Q: What is the target?

A: An SRPBCC family protein from Agrococcus, possibly just one domain of it.

Q: Here are the starting sequences.

Target: MTQRATVWLTDWQVGDTGLAAAPGIEVEWRLSAPDVWTARLFGDPRSIDFELDTEVDAVPGRAVIVTRGLVEDVECVRVTRSPDGAAVDGSATTERVRSTLEMLEGDVMGYLVRLRVDAMTPDVT

Binder: PPSPRLIHIVRVARRDLRRGRAKSPEALAKARAHHLRRLRSYPPGPIEANRRLWAAALREVRRA

Modelled complex:
Amino acid sequence: MTQRATVWLTDWQVGDTGLAAAPGIEVEWRLSAPDVWTARLFGDPRSIDFELDTEVDAVPGRAVIVTRGLVEDVECVRVTRSPDGAAVDGSATTERVRSTLEMLEGDVMGYLVRLRVDAMTPDVT
Amino acid sequence: PPSPRLIHIVRVARRDLRRGRAKSPEALAKARAHHLRRLRSYPPGPIEANRRLWAAALREVRRA
Repeated sequence: MTQRATVWLTDWQVGDTGLAAAPGIEVEWRLSAPDVWTARLFGDPRSIDFELDTEVDAVPGRAVIVTRGLVEDVECVRVTRSPDGAAVDGSATTERVRSTLEMLEGDVMGYLVRLRVDAMTPDVT
Repeated sequence: PPSPRLIHIVRVARRDLRRGRAKSPEALAKARAHHLRRLRSYPPGPIEANRRLWAAALREVRRA
């Protein structure tokens, strides 16, 4: 039985780690619950199951699950911003891209990655 | 009240700016750029307290 999950990656995480995701690549990521307001970026409802967790400091109560899977699809997410720099709710657009490493124009805030999940192991440390 | 996630982000930013300031102008500049990018990737949502904290944090990082 195979499960699929949609994972939110932020632009800062990709830039900070050089993380490569592309269709056909197998990954093993630390995942946590997405921020409750990430979905509000999209005008049409999007199902976001997880967010990539690159936090090195312990966060009390934050559940992390180590997930191994095959990347099936990568979309970049662009937003518009208000004058104070905040992403405008409902403004997100998506475009399928070849990878998280693709050089992109515009205000990319993050990526939606669809995984075919092979394994999930709670990180209990 | 502001979200625990944003409170954590702001706490880490302040810590890293203090550490960078103590080390060198180059370390401070790197911490500032990193945390500006992180804050800009955060959607503060509709709650006024959260938006106020986010905006104040953004200004603080820019001025660091």

What is the site like?

A: It is largely acidic, with the target's W12, W37 and M109 offering nonpolar surface and its G85 and A86 lying in a loop. All structures and binding changes here are computed, not measured.

Q: Binder R37, in helix 2, lies against target D11 and W12, forming a salt bridge and a backbone hydrogen bond with D11. Will the target be bound less tightly after R37W?

A: Yes, far less tightly by prediction, with no reliable placement. Tryptophan probably cannot replace arginine's charge pairing.

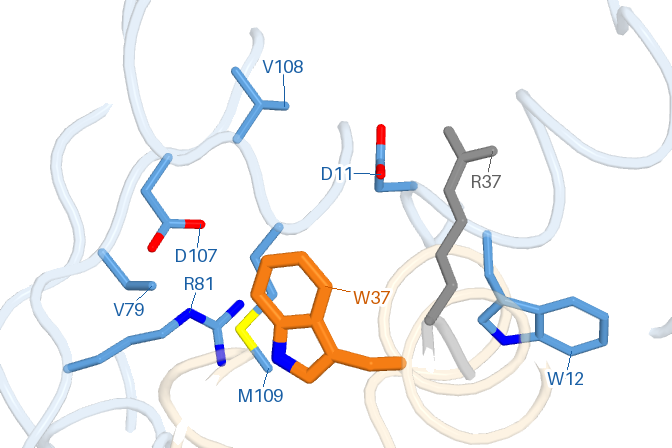
R37W overlaid on the earlier pose near target D11 and W12, with the old side chain gray, the new one orange and target residues blue. Dashes in these pictures mark polar contacts in a single prediction; the text follows the consensus of the predictions, so the two can differ.

Q: Binder V12, in helix 1, makes no lasting target contact. Does V12A make a weaker binder?

A: Not weaker; stronger, in the model, and it becomes the working design. Alanine makes no lasting contact either, but binder R51 gains a salt bridge to target D84, suggesting an indirect effect.

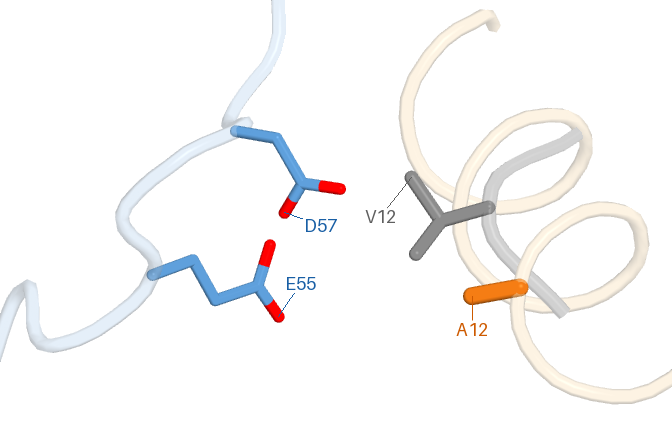
V12A with target E55 and D57.

Q: Binder H34, in helix 2, hydrogen-bonds to target W12 and packs against it and D16. Binder P43, in the following loop, rests on target W37 and M109. Is H34R+P43L predicted to bind more strongly?

A: No, it appears to bind far more weakly, without a dependable pose. Losing proline's rigidity may unsettle the loop, though either mutation could be responsible.

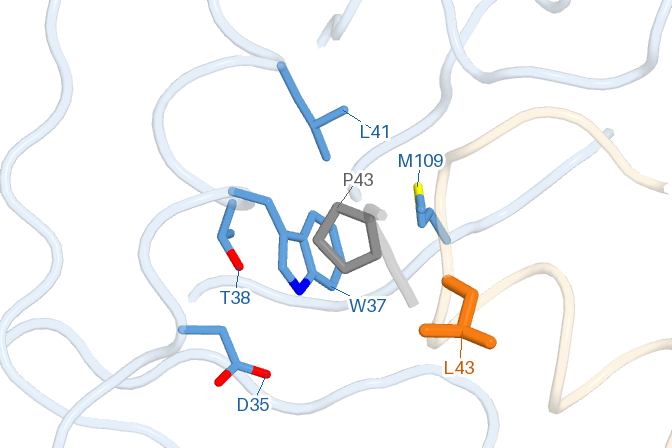
P43L with target W37 and M109.

Q: The binder's loop residue Y42 grazes target D35 and M109, and its helix 3 residue L58 grazes target D84 and G85. Does Y42F+L58E give a better or worse binder?

A: Neither; predicted binding stays comparable, and the working design stands. F42 keeps the same light contacts, E58 brushes only target D84, and binder P43 picks up target L41. Both positions seem peripheral here.

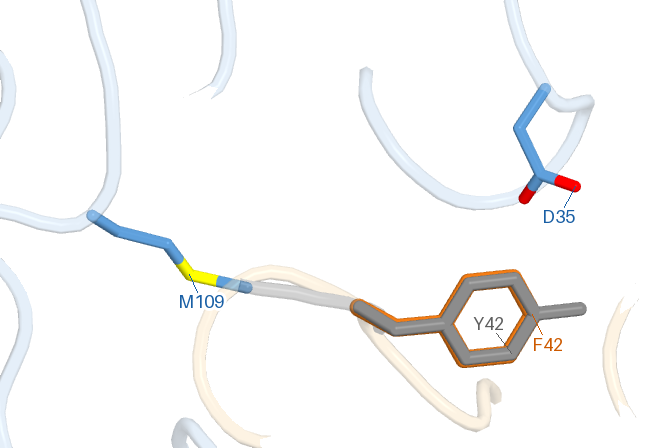
Y42F with target D35 and M109.

Q: Binder R38, in helix 2, packs against target W12. Its loop residues P46 and I47 rest on target W37, and its R51, in helix 3, pairs with target D84. Does R38I+P46Q+I47H+R51P help or hurt?

A: It is predicted to hurt badly, leaving no convincing pose. Losing positive charge and putting proline into a helix are both plausible causes.

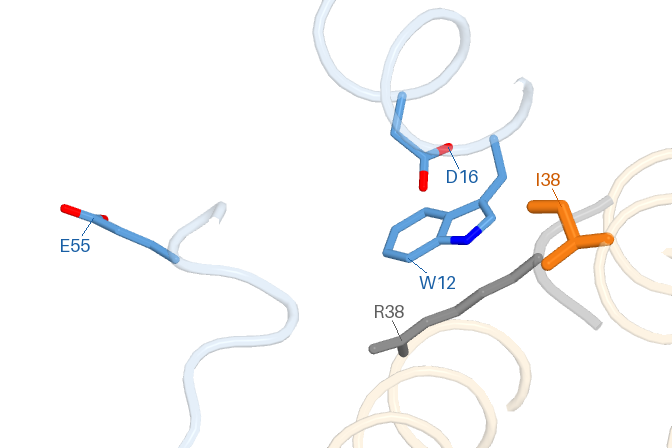
R38I with target W12, D16 and E55.

Q: In binder helix 1, H8 skims target D57 and A58, while R15 has no stable contact. Binder P46 rests on target W37, and binder L58 skims target D84 and G85. Will H8N+R15A+P46V+L58M loosen binding?

A: Yes, greatly, according to the model, which cannot place it reliably. P46 had the firmest contact, so its loss is a suspect, but nothing isolates it.

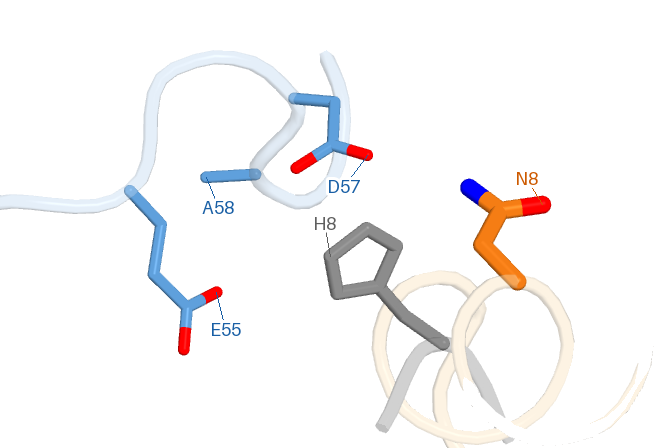
H8N overlaid on the earlier pose, near target D57 and A58.

Q: Binder H8 only brushes target D57 and A58, while binder R38 lies on target W12. Does H8A+R38Y weaken the binder?

A: Yes, the predicted binder is much weaker, with no settled pose. Tyrosine may suit these acidic surroundings less than arginine, though H8A could contribute.

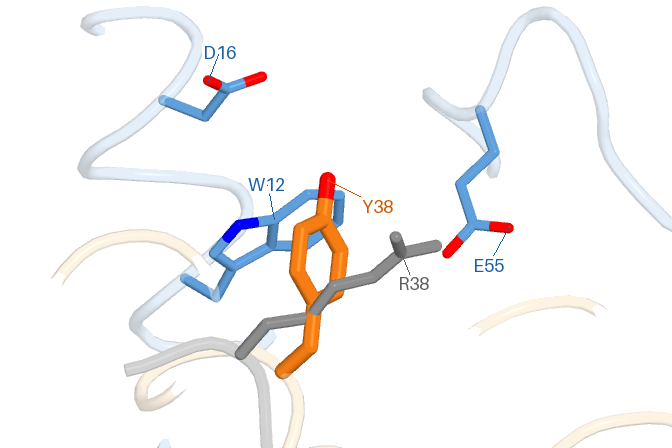
R38Y overlaid on the earlier pose, near target W12 and D16.

Q: Binder S41, in helix 2, packs against target T10 and hydrogen-bonds to the target's W12 backbone. The binder's R38 touches target W12, its P43 touches target W37 and M109, and its N50, in helix 3, grazes target W37. Is R38Q+S41Y+P43I+N50V predicted to bind more strongly?

A: No, far more weakly, and its placement is uncertain. Tyrosine may overcrowd serine's space, but the mutations cannot be separated.

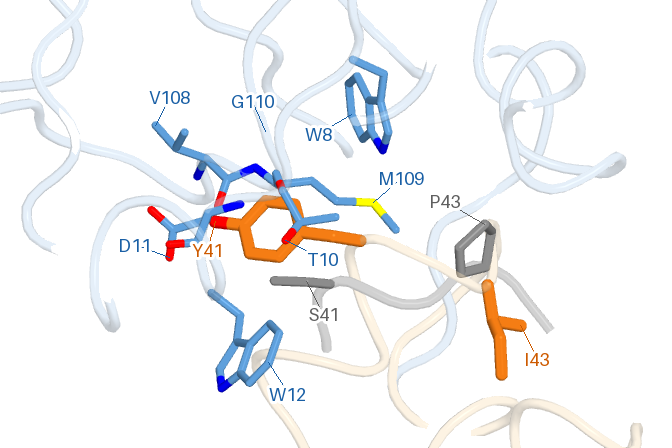
S41Y and P43I overlaid on the earlier pose, near target T10, W12 and M109.

Q: Binder A22, in helix 1, has no persistent contact, and binder W54, in helix 3, covers target G85 and A86. Is A22G+W54F better or worse?

A: A better binder by prediction, and the new working design. G22 still lacks contacts, and F54 covers the same residues. The binder's P44 regains its starting contact with target A86, its L58 settles on target G85, and its R51 hydrogen-bonds to target S82. A smaller ring may let that target loop sit closer, though A22G could also matter.

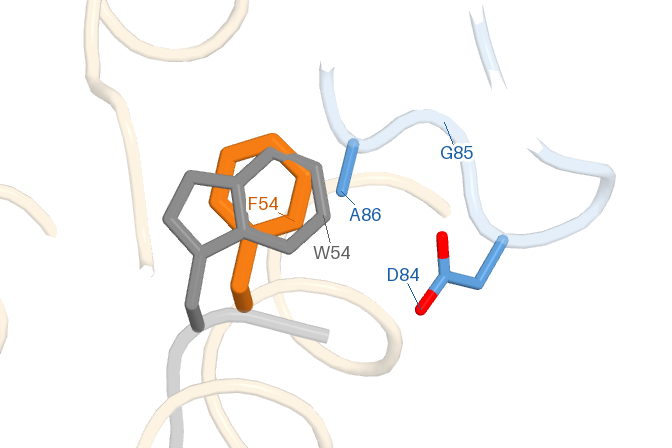
W54F with target D84, G85 and A86.

Q: Binder R5, in helix 1, forms salt bridges with target D35, E51 and D57. Binder R40, in helix 2, pairs with target D107 and lies against target R81. The binder's I47 touches target W37, and its R51 holds target S82 and D84. Does R5K+R40W+I47F+R51H help or hurt?

A: It hurts greatly in the prediction. The salt bridges to target D35, D107 and D84 disappear, as does the hydrogen bond to target S82. F47 only grazes target W37, and binder H34 loses its hydrogen bond. New packing, including W40 on target G85, apparently cannot make up for these losses.

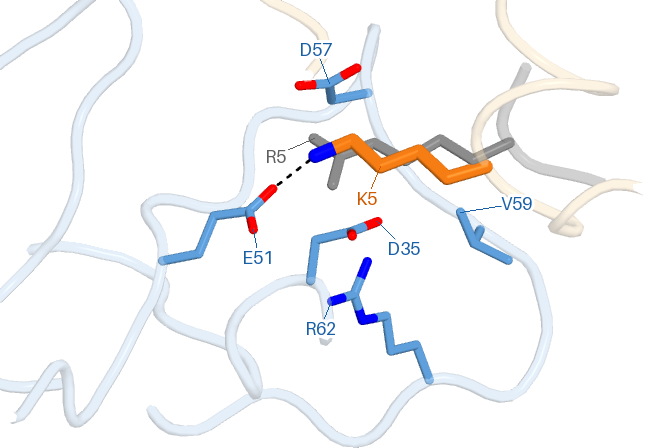
R5K with target D35, E51 and D57.

Q: Binder H34 hydrogen-bonds to target W12 and leans on it and D16. Will the target be held less tightly after H34K?

A: No, about equally tightly in the model, and the mutation is not kept. Lysine only skims those residues, so histidine's contacts seem dispensable, or lysine's charge near target D16 compensates.

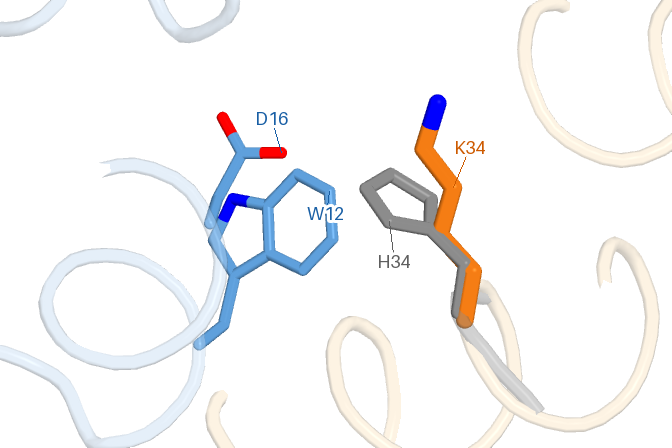
H34K with target W12 and D16.

Q: Binder R38 packs on target W12 and now pairs with target D57. Binder S41 touches target T10 and hydrogen-bonds to the W12 backbone. Does R38K+S41A make a weaker binder?

A: Yes, a weaker one as computed. Both keep their packing but lose their polar bonds. Binder P43 gains target T38, but binder R5 lets go of target D35 and D57, and binder H34 loses its hydrogen bond. Arginine's reach, serine's hydroxyl, or both may hold the helices in position.

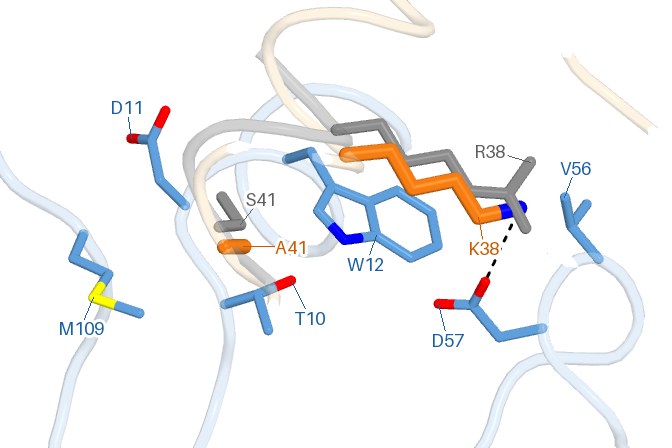
S41A and R38K with target T10, W12 and D57.

Q: Binder R63, at the end of helix 3, has no regular target contact. Is R63S predicted to bind more strongly?

A: No, it appears comparable and is not carried forward. Serine also stays clear of the target, so this charge probably matters little.

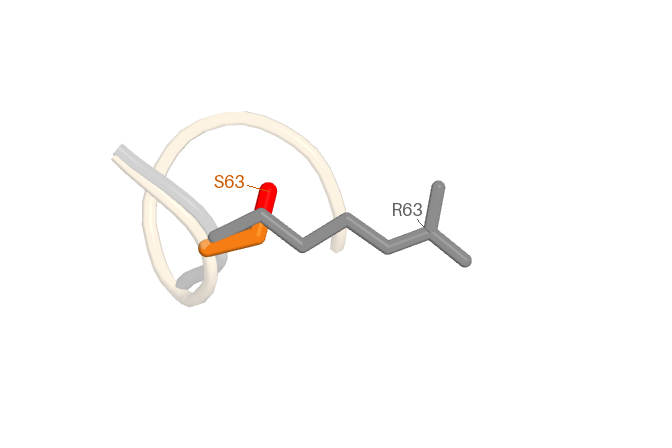
R63S, with no target residue near enough to draw.

Q: Binder S41 contacts target T10 and W12. In the binder's loop, Y42 brushes target D35 and M109, P44 touches target A86, and P46 touches target W37 and R40. Is S41A+Y42R+P44L+P46W better or worse?

A: A much worse binder by prediction, with no trustworthy pose. Replacing prolines may distort the loop, on top of losing serine's hydrogen bond.

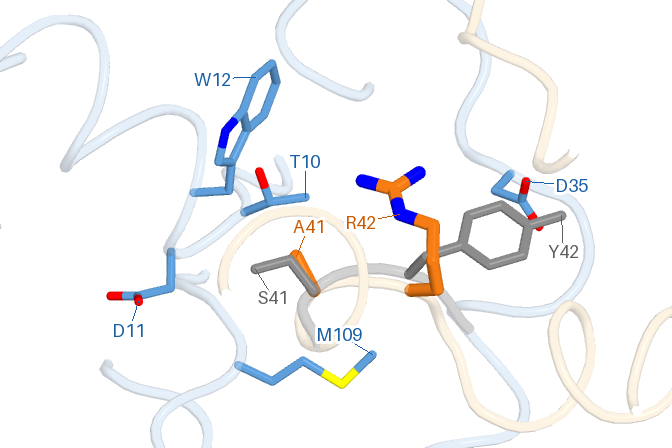
S41A and Y42R overlaid on the earlier pose, near target T10, W12 and D35.

Q: Binder H8 now hydrogen-bonds to the backbone of target V56, and binder I47 rests on target W37. The binder's E48 and A56, in helix 3, have no lasting contacts. Does H8R+I47E+E48P+A56S help or hurt?

A: It helps in the prediction and becomes the working design. R8 merely skims target A58, V59 and P60, the other new residues make no stable contact, and binder P46 loses target R40. The contacts do not explain the gain. Proline at the start of helix 3 might steady the fold.

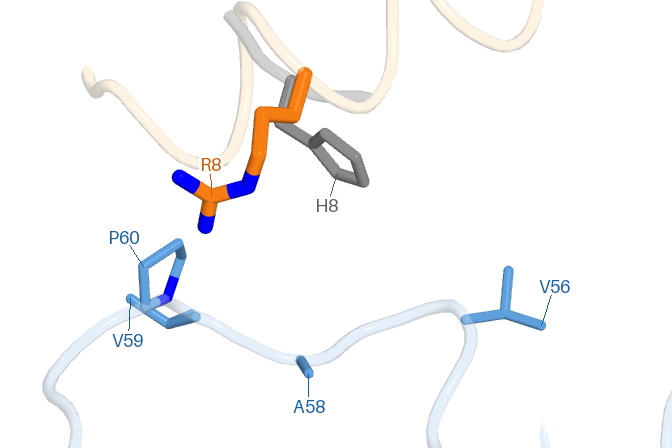
H8R with target V56, A58, V59 and P60.

Q: Binder S41 still sits against target T10 and hydrogen-bonds to the W12 backbone. Will S41R loosen binding?

A: Yes, greatly; the model finds no reliable pose. Arginine is probably too large for this spot and cannot reproduce serine's short hydrogen bond.

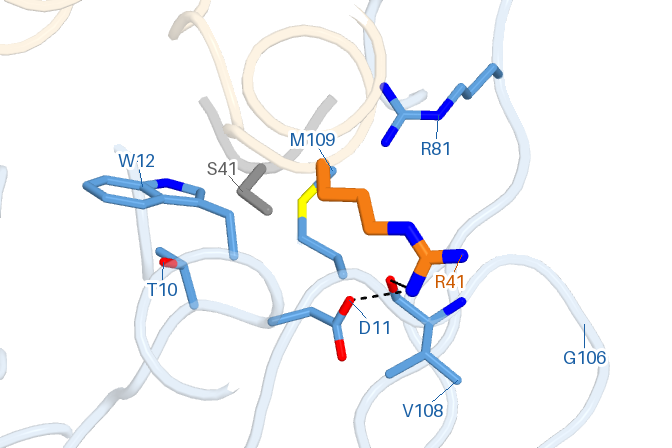
S41R with target T10, D11 and W12.

Q: Which design is best overall?

A: The one carrying H8R+V12A+A22G+I47E+E48P+W54F+A56S. It is predicted to bind far better than the start, with a confidently modelled interface.

Final binder: PPSPRLIRIVRAARRDLRRGRGKSPEALAKARAHHLRRLRSYPPGPEPANRRLFASALREVRRA

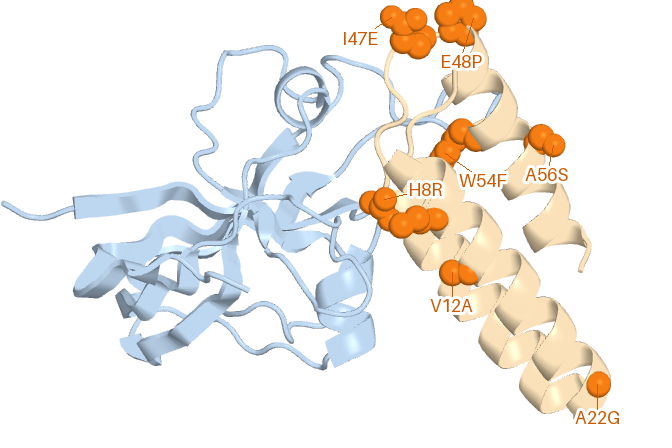
The final complex, with the target pale blue, the binder pale orange and the changed side chains as orange spheres.

Q: What does this target want from a binder?

A: The predictions favor arginines facing its acidic residues: binder R37 at target D11, R5 at target D35, E51 and D57, R38 at target W12 and D57, R40 at target D107, and R51 at target D84. Of these, only R37 was changed alone.

They also favor a small hydrogen-bonding serine at binder position 41, and loop prolines at 43, 44 and 46 against target W37, M109 and A86, though the evidence for the prolines comes from combined mutations. Phenylalanine at binder position 54 suits target G85 and A86, while binder positions 34 and 63 tolerate the substitutions tried.

They argue against bulk at binder position 41, replacing those prolines, and giving up interface salt bridges for aromatic packing.